Q: The target is a DUF4180 domain-containing protein from Pseudoflavonifractor, and the binder is a nanobody. Each chain is numbered sequentially from its first residue.

Target sequence: MFETVTKNGRVLALIPADRTIPDGDAALELAVSARYETDSARLVISKECFPPEFFWLSTGLAGEILQKWTNYGFRAAIFGDFSAYTEVSKSLRDFIYECNRGTAVFFVPTRQEAEERLSQV

Starting binder sequence: EVQLVESGGGLVQPGGSLRLSCVGSGRIISLDYMGWYRQAPGQEPEFLARIGSSGSLRYADSVKGRFTISRDLAKSTVYLQMDYLKPEDTAVYYCNAWRPGVNGNAWGQGTQVTVSS

Predicted structure:
Amino acid sequence: MFETVTKNGRVLALIPADRTIPDGDAALELAVSARYETDSARLVISKECFPPEFFWLSTGLAGEILQKWTNYGFRAAIFGDFSAYTEVSKSLRDFIYECNRGTAVFFVPTRQEAEERLSQV
Amino acid sequence: EVQLVESGGGLVQPGGSLRLSCVGSGRIISLDYMGWYRQAPGQEPEFLARIGSSGSLRYADSVKGRFTISRDLAKSTVYLQMDYLKPEDTAVYYCNAWRPGVNGNAWGQGTQVTVSS
């Protein structure tokens, strides 16, 4: 069951924080289920849904997951405190900066910011 | 709260094998995604393998085909079987337990593996 919020005329699907997104197939399955239930391809997701290896870009997991969402027409805003990773990984800092300049995937500190950013694209 | 204790590290010759164990306590690890990382001095941590709560598996390309993660839920233990070891595998090996949510990450203290001719 996915809750929704409507903001700026756009329905956002709220992903429960207890869902697991360990790979691209799980990411796509979750996104498709959310769209089926809510009629929304705009996903608000806590960073707590991802295993630690998502935030180590060399594992390829972030690329795999985000490519699945982008290829199937989803947008996502991932919220949480990323400082434990960004303080020690320049590549992740640069990656987040570039994602946030686009329209497909956002990394922001709070759920409220995730909803705001996702509703504007 | 969960505590993870790794064991089974040591000195081994190139081409040899080791089996690492990670014993969990303090919560039911069958609900966790259990995994292994390693870190050599001066290097970033390296993800090796993950076994999900349903038994799904993921391996880093650098170890695929040589390392096997498994678990024994009755013993609250996860294993890393390491075959065809190379000097480049020398590192401290860490067990990780992950589940979504606050305090969902737990790390062991690590066990040293040294591969030396």

A: Every structure and every outcome discussed here is computed by a structure prediction model; none is measured in an assay.

Q: The first mutant carries Y33L, in CDR1 of the binder. How does it compare with the starting design as reference?

A: It underperforms in silico, and by a wide margin, so the starting design remains the reference. Y33 rests against the target's T20 and P22 and also hydrogen-bonds to T20. L33 still rests against both residues, but the hydrogen bond is gone. Leucine has neither a hydroxyl nor an aromatic ring, and this mutant alone can't say which absence matters more.

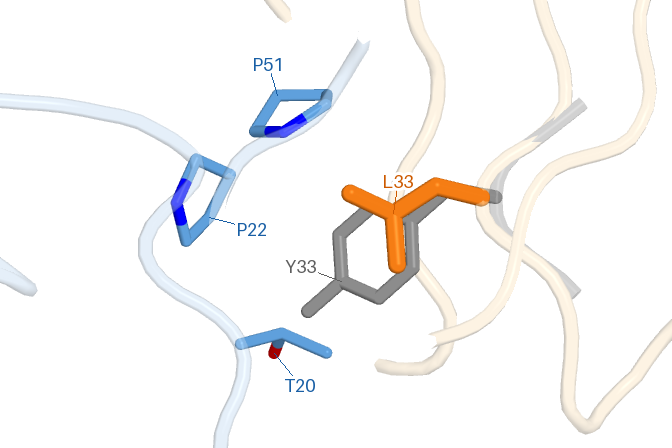
Y33L in close-up, with the old side chain in gray, the new one in orange and the target's T20, P22 and P51 in blue. These views use one predicted model apiece and draw its polar contacts as dashes; the discussion ignores those that don't recur across predictions.

Q: Next is I28D, also in CDR1, on the same reference.

A: This mutant outperforms the reference in silico, and D28 is carried forward. The contacts don't explain why: neither I28 nor D28 has a steady contact with the target. The substitution trades a greasy side chain for a charged one, which generally sits more comfortably in water, but any link to the predicted gain is a guess.

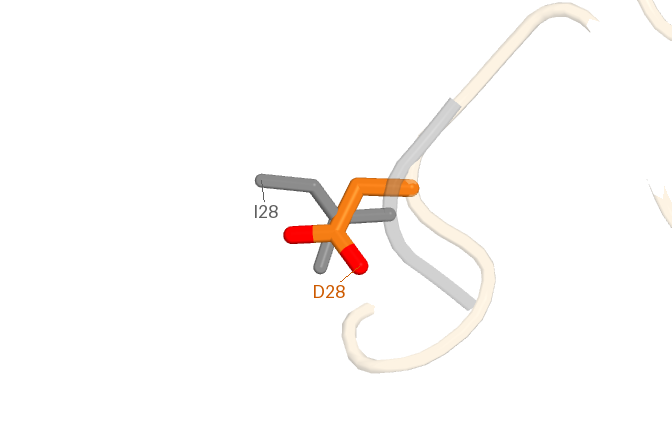
I28D in close-up, where no target residue is close enough to be drawn.

Q: With D28 in place, the next mutant has P100Q, in CDR3.

A: It falls far short of the reference in silico, and P100 stays. Q100 rests against the target's D18 and T20 just as P100 does, so the visible damage lies elsewhere. The binder's Y33 loses both its hydrogen bond to T20 and its packing there, and the binder's W98 loses its hydrogen bond to the backbone of the target's F50. Perhaps the longer, polar glutamine disturbs how the neighboring side chains settle.

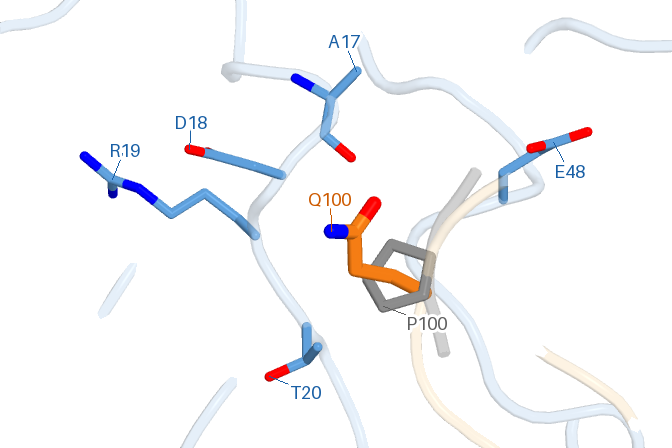
P100Q in close-up, with the target's A17, D18, R19, T20 and E48.

Q: N105L comes next, near the end of CDR3.

A: The mutant underperforms the reference in silico, plainly though not drastically, and N105 is kept. On paper the contact improves: N105 only grazes the target's P52 and Y85, whereas L105 lies firmly against P52. The contacts therefore don't account for the result. It is a useful warning that more greasy contact at one position needn't mean a better predicted binder.

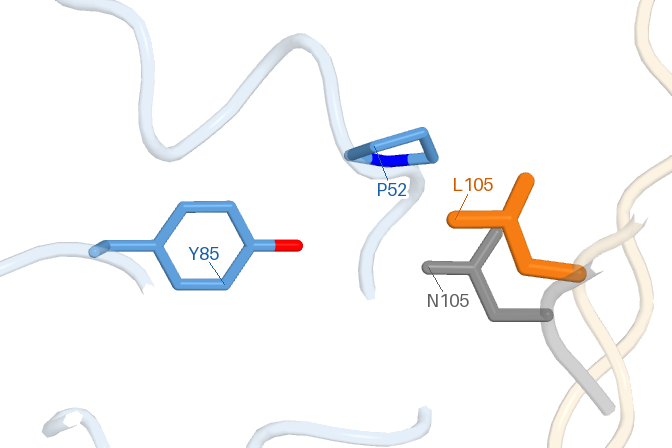
N105L in close-up, with the target's P52 and Y85.

Q: Now a double mutant: R50P in CDR2 together with G101N in CDR3.

A: It underperforms by a wide margin in silico, and neither substitution is kept. The model finds no placement it trusts for this mutant, so there are no new contacts to read. In the reference, R50 forms a salt bridge with the target's E53, while G101 lightly touches the target's A17 and E48. Proline has no charge with which to answer E53, which may be part of the trouble, but the two substitutions can't be separated here.

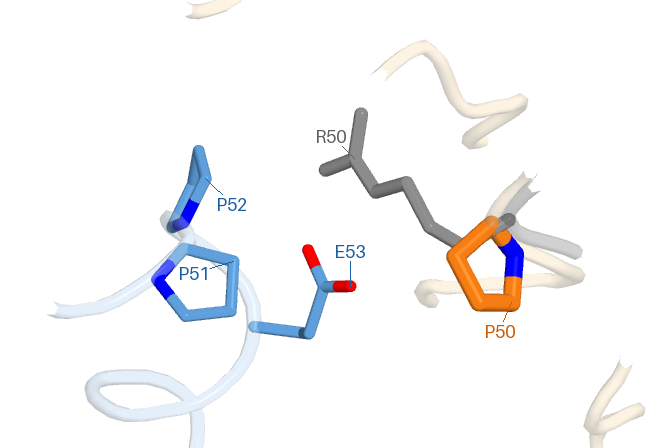
R50P, modelled onto the earlier design's pose, with the target's P51, P52 and E53.

Q: Back to position 100 in CDR3, this time with P100G.

A: This one outperforms the reference in silico, and G100 is carried forward. G100 itself only skims the target's A17, D18, R19, T20 and E48. Next to it, though, the binder's G101 gains backbone-to-backbone hydrogen bonds with A17 and E48, and W98 now rests against the target's P22. There are losses too: Y33 gives up its hydrogen bond to T20, Y37 its packing on W56, and W98 its packing on C49. A plausible reading is that glycine, small and flexible, lets this part of the loop lie close to the target.

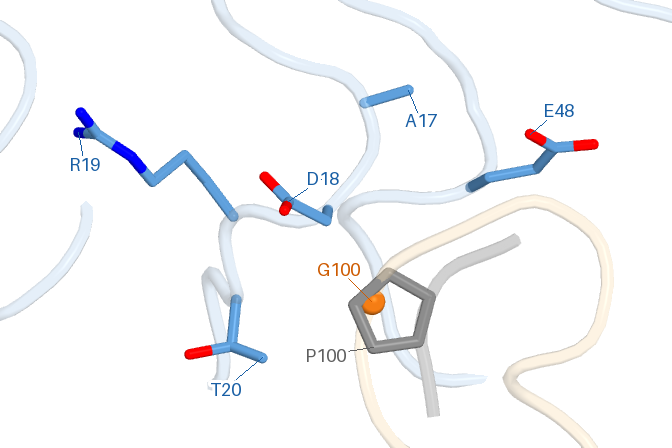
P100G in close-up, with the target's A17, D18, R19, T20 and E48.

Q: On that new reference, a double mutant: Y33S in CDR1 and G101P in CDR3.

A: In silico it falls far behind the reference, which stays as it was. Again the model can't settle the mutant against the target. What is at stake is clear from the reference: Y33 rests against the target's T20 and P22, and G101 makes its backbone hydrogen bonds with A17 and E48. Serine is too small to replace a tyrosine ring, and proline stiffens the backbone. Either could be responsible, and this pair doesn't tell them apart.

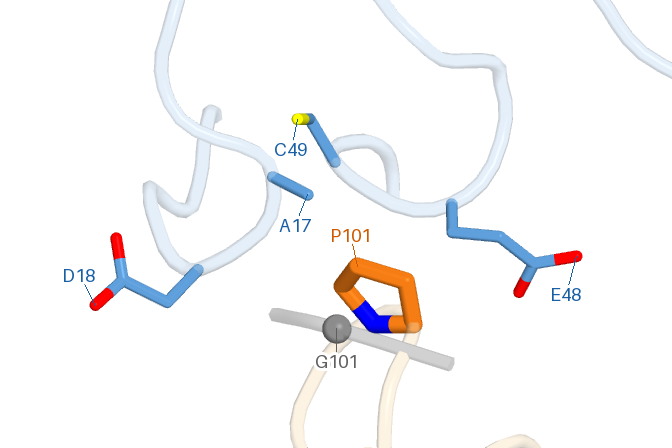
G101P in close-up, with the target's A17, D18, E48 and C49.

Q: L31K is next, in CDR1.

A: The mutant performs about the same as the reference in silico, so L31 stays. Neither L31 nor K31 makes a steady contact with the target. Putting a positive charge here neither helps nor hurts in the predictions, as might be expected of a side chain that isn't part of the interface.

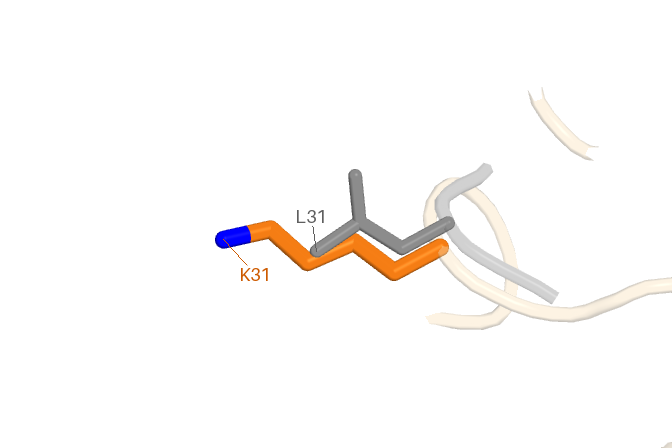
L31K in close-up, where no target residue is close enough to be drawn.

Q: What about G100L, which puts a larger side chain at the CDR3 glycine?

A: It underperforms the reference by a wide margin in silico, and G100 remains. The light touches that G100 makes along the target's A17, D18, R19, T20 and E48 give way to a mutant the model can't place with confidence. Leucine's bulk is the likely problem, since glycine lies close to several target residues without needing room for a side chain.

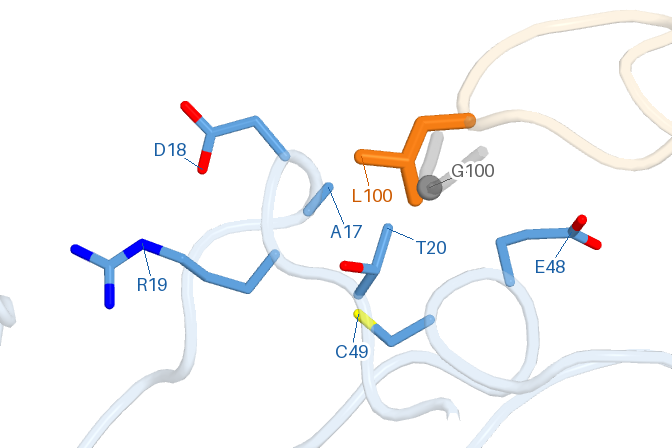
G100L in close-up, with the target's A17, D18, R19, T20, E48 and C49.

Q: Another CDR3 pair: G101S with N105R.

A: This mutant lands far below the reference in silico, and neither substitution is kept. R105 looks attractive by itself, with a salt bridge to the target's E48 and hydrogen bonds to the backbone of E48 and F50. S101, however, rests against E48 without the backbone hydrogen bonds that G101 makes with A17 and E48. Farther off, Y37 loses its hydrogen bond to the backbone of E53 while gaining packing on W56, E44 leaves W56, and W98 leaves P52. The new arginine contacts evidently don't make up for the rest, though the pair can't show which substitution does the harm.

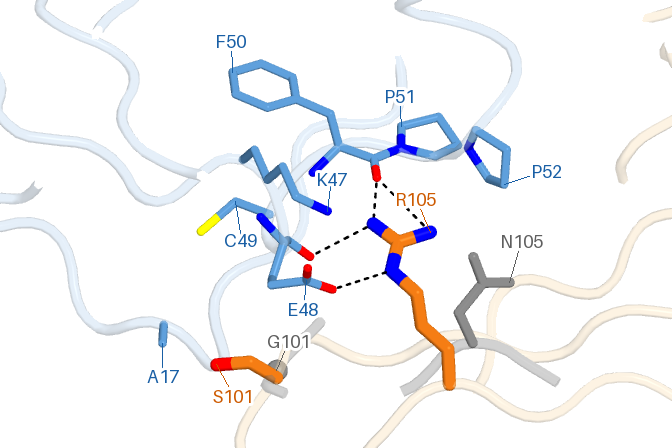
N105R and G101S in close-up, with the target's A17, K47, E48, C49, F50, P51 and P52.

Q: And G101N with V102Y, two neighbors in CDR3?

A: They underperform together, again by a wide margin in silico, and the reference holds. N101 keeps only light touches on the target's A17, D18 and E48, in place of G101's backbone hydrogen bonds with A17 and E48. Y102 rests against E48, as V102 does. W98 picks up C49, and E44 loses W56. The lost backbone bonds are the most obvious suspect, but the tyrosine can't be cleared.

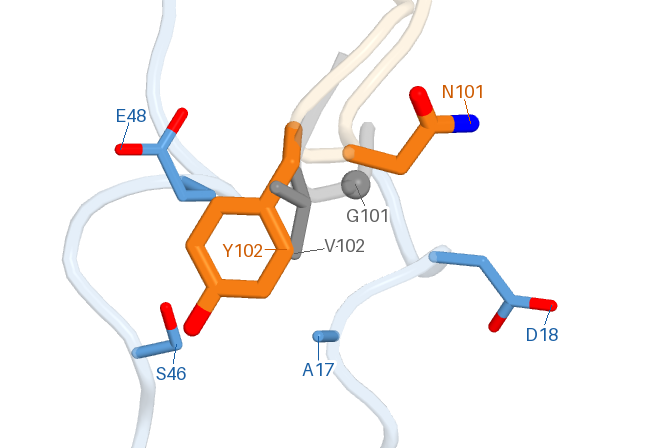
G101N and V102Y in close-up, with the target's A17, D18, S46 and E48.

Q: Y33T now, alone in CDR1.

A: The mutant does far worse than the reference in silico, so Y33 stays. The reference has Y33 lying against the target's T20 and P22; with T33, the model no longer finds a dependable placement. Threonine still carries a hydroxyl but has no ring, which suggests that the aromatic surface is what this spot needs.

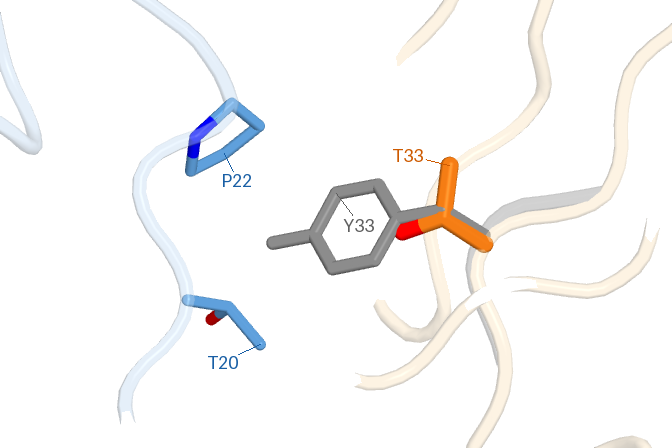
Y33T in close-up, with the target's T20 and P22.

Q: Then a double mutant, R58K in CDR2 and G100I in CDR3.

A: It underperforms severely in silico, and both original residues stay. No trustworthy placement emerges. In the reference, R58 forms a salt bridge with the target's E64, and G100 skims A17, D18, R19, T20 and E48. Lysine keeps the positive charge, whereas isoleucine puts bulk where glycine has none, so G100I is the likelier culprit. That remains an inference, because R58K isn't tested alone.

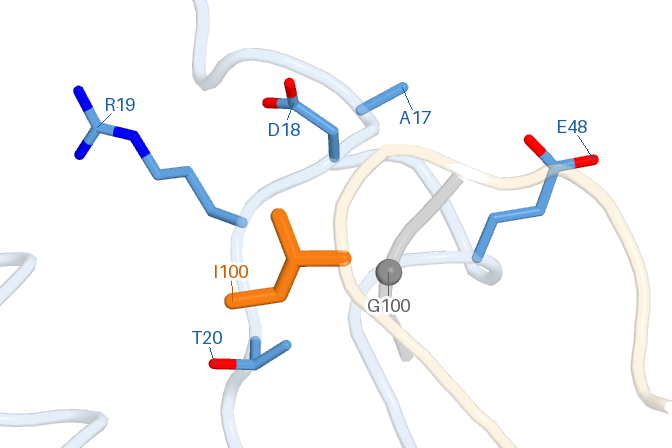
G100I, modelled onto the earlier design's pose, with the target's A17, D18, R19, T20 and E48.

Q: Next, Y33F in CDR1 together with V102P in CDR3.

A: The pair outperforms the reference in silico, and both F33 and P102 are carried forward. The contacts at the two positions look unchanged: F33 rests against the target's T20 and P22 as Y33 does, and P102 lies against E48 as V102 does. Y33 has no hydrogen bond to T20 in this reference, so dropping its hydroxyl gives up no listed contact, while the ring is kept. The contacts don't show where the gain comes from, and the credit can't be divided.

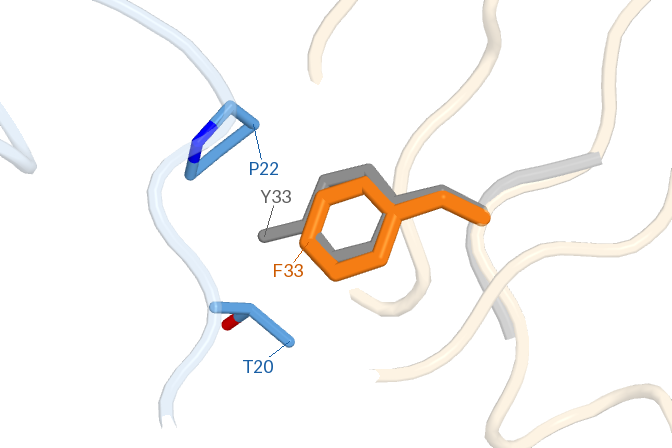
Y33F in close-up, with the target's T20 and P22.

Q: The same two positions again: F33I with P102A.

A: This mutant trails the new reference by a wide margin in silico, so F33 and P102 stay. I33 still rests against the target's T20 and P22, but without an aromatic ring. A102 trades its packing on E48 for a hydrogen bond from its own backbone to that residue. Around them, Y37 loses its hydrogen bond to the backbone of E53 and gains packing on W56, E44 leaves W56, and W98 shifts from P22 to C49. Losing the ring probably matters, though alanine may contribute.

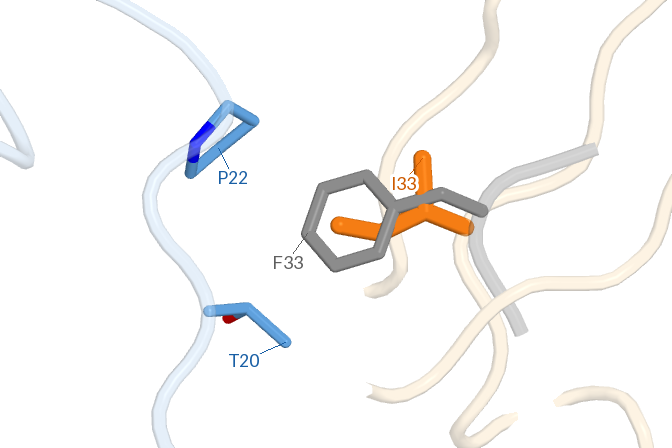
F33I in close-up, with the target's T20 and P22.

Q: R50T follows, a single substitution in CDR2.

A: It underperforms the reference by a wide margin in silico, and R50 is kept. T50 still reaches the target's E53, but with a hydrogen bond in place of R50's salt bridge. The effects spread: W98 swaps P22 for C49, P102 loses its packing on E48, and N105 loses its packing on P52. Threonine is shorter and uncharged, so it is probably a weaker partner for an acidic residue.

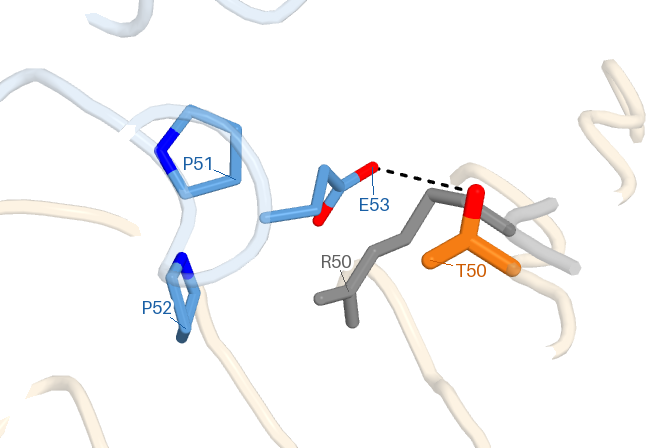
R50T in close-up, with the target's P51, P52 and E53.

Q: What does W98T do, in CDR3?

A: It leaves the mutant far behind the reference in silico, and W98 stays. In the reference, this tryptophan lies against the target's T20, P22, F50, P51 and P52, and hydrogen-bonds to the backbone of F50. With T98 the model has no reliable placement to offer. A small threonine can't cover the broad, mostly greasy patch that the tryptophan does, which is the likely reason.

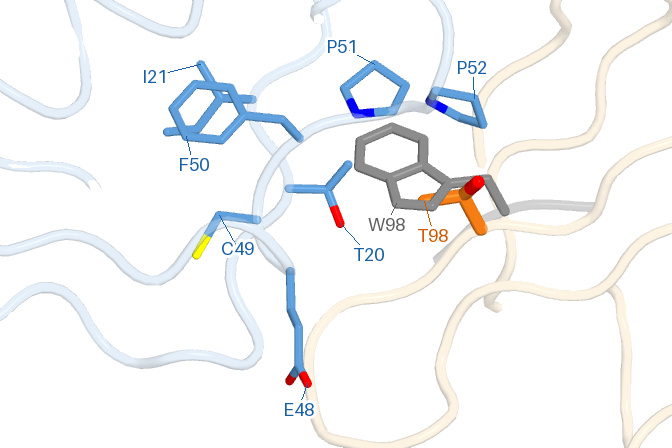
W98T in close-up, with the target's T20, I21, E48, C49, F50, P51 and P52.

Q: G100L again, this time with F33 and P102 in the background?

A: It still underperforms by a wide margin in silico, so G100 remains. G100's light touches on the target's A17, D18, R19, T20 and E48 are once more replaced by an unsettled prediction. The changed surroundings don't make leucine acceptable, which fits the idea that there is little room for a side chain here.

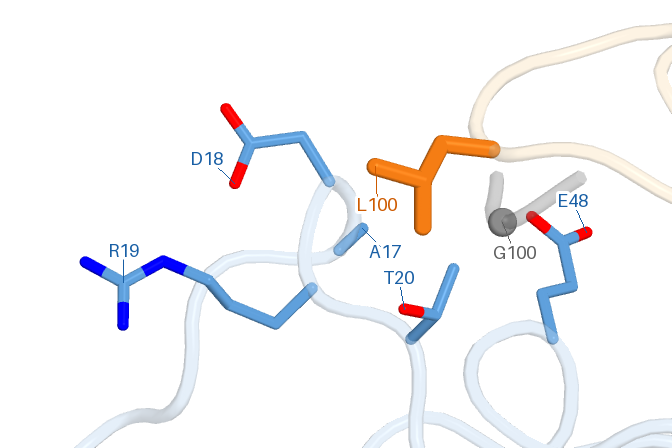
G100L in close-up, with the target's A17, D18, R19, T20 and E48.

Q: And F33L, on its own in CDR1?

A: The mutant underperforms the reference, again by a wide margin in silico, and F33 is retained. L33 keeps its packing on the target's P22 but loses T20. W98 moves from P22 to C49, and N105 loses its packing on P52. Leucine is greasy, as phenylalanine is, so greasiness alone doesn't seem to be enough; the flat aromatic ring is the likely difference.

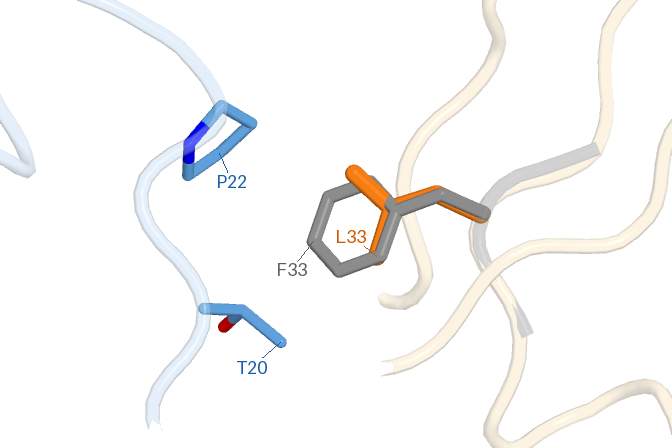
F33L in close-up, with the target's T20 and P22.

Q: Which design comes out best overall, and how does it differ from the start?

A: The best is the reference that carries I28D, Y33F, P100G and V102P. It outperforms the starting design by a wide margin in silico, and its interface is predicted with confidence.

Final binder sequence: EVQLVESGGGLVQPGGSLRLSCVGSGRDISLDFMGWYRQAPGQEPEFLARIGSSGSLRYADSVKGRFTISRDLAKSTVYLQMDYLKPEDTAVYYCNAWRGGPNGNAWGQGTQVTVSS

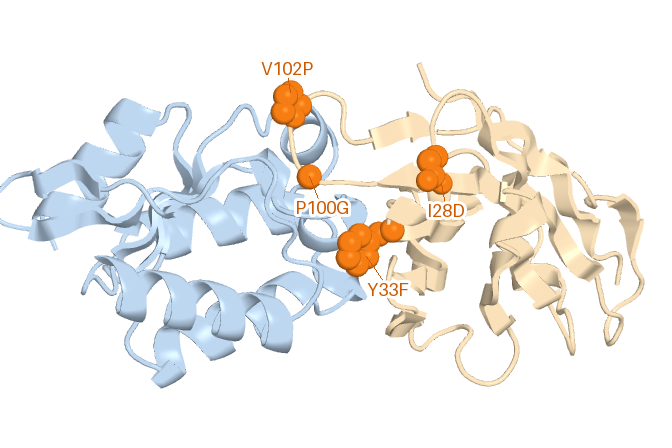
The whole final complex, with the target in pale blue, the binder in pale orange and the side chains that differ from the start as orange spheres.

Q: So what does this target want from a binder, as far as the predictions go?

A: They favor an aromatic residue at binder position 33, against the target's T20 and P22. Phenylalanine serves well, though its gain arrives together with V102P. Leucine fails alone in two backgrounds and threonine fails alone; serine and isoleucine also fail, each alongside a second substitution.

At position 98, they favor a tryptophan spread over T20, P22 and the F50–P52 stretch; threonine is no substitute. At position 50, they favor arginine, whose charge answers the target's E53. R58 does the same for E64, but its only replacement, lysine, is tested alongside G100I, so how much the arginine matters is open.

Position 100 should be glycine. Proline is workable but weaker, and glutamine, leucine and isoleucine all do badly, isoleucine only in a pair. Glycine also looks best at 101, where its backbone bonds with A17 and E48. Every replacement there fails, but always with a partner, so some doubt remains. Proline at 102 is part of the best design, though its own share is unproven.

At 105, asparagine is the safer choice: leucine does worse despite firmer contact, and arginine fails alongside G101S. Positions 28 and 31 lie outside the steady contacts. Aspartate helps at 28 for reasons the contacts don't show, and lysine at 31 changes little.

Around this core, the binder's framework residues Y37, E44, P45, F47 and W107 contact E53, W56, T59 and P52 on the target. None of them is varied here, so keeping them is the cautious course. What the predictions advise against is bulk at position 100, losing the ring at 33 or 98, losing the charge at 50, and judging a substitution only by the new contacts it makes.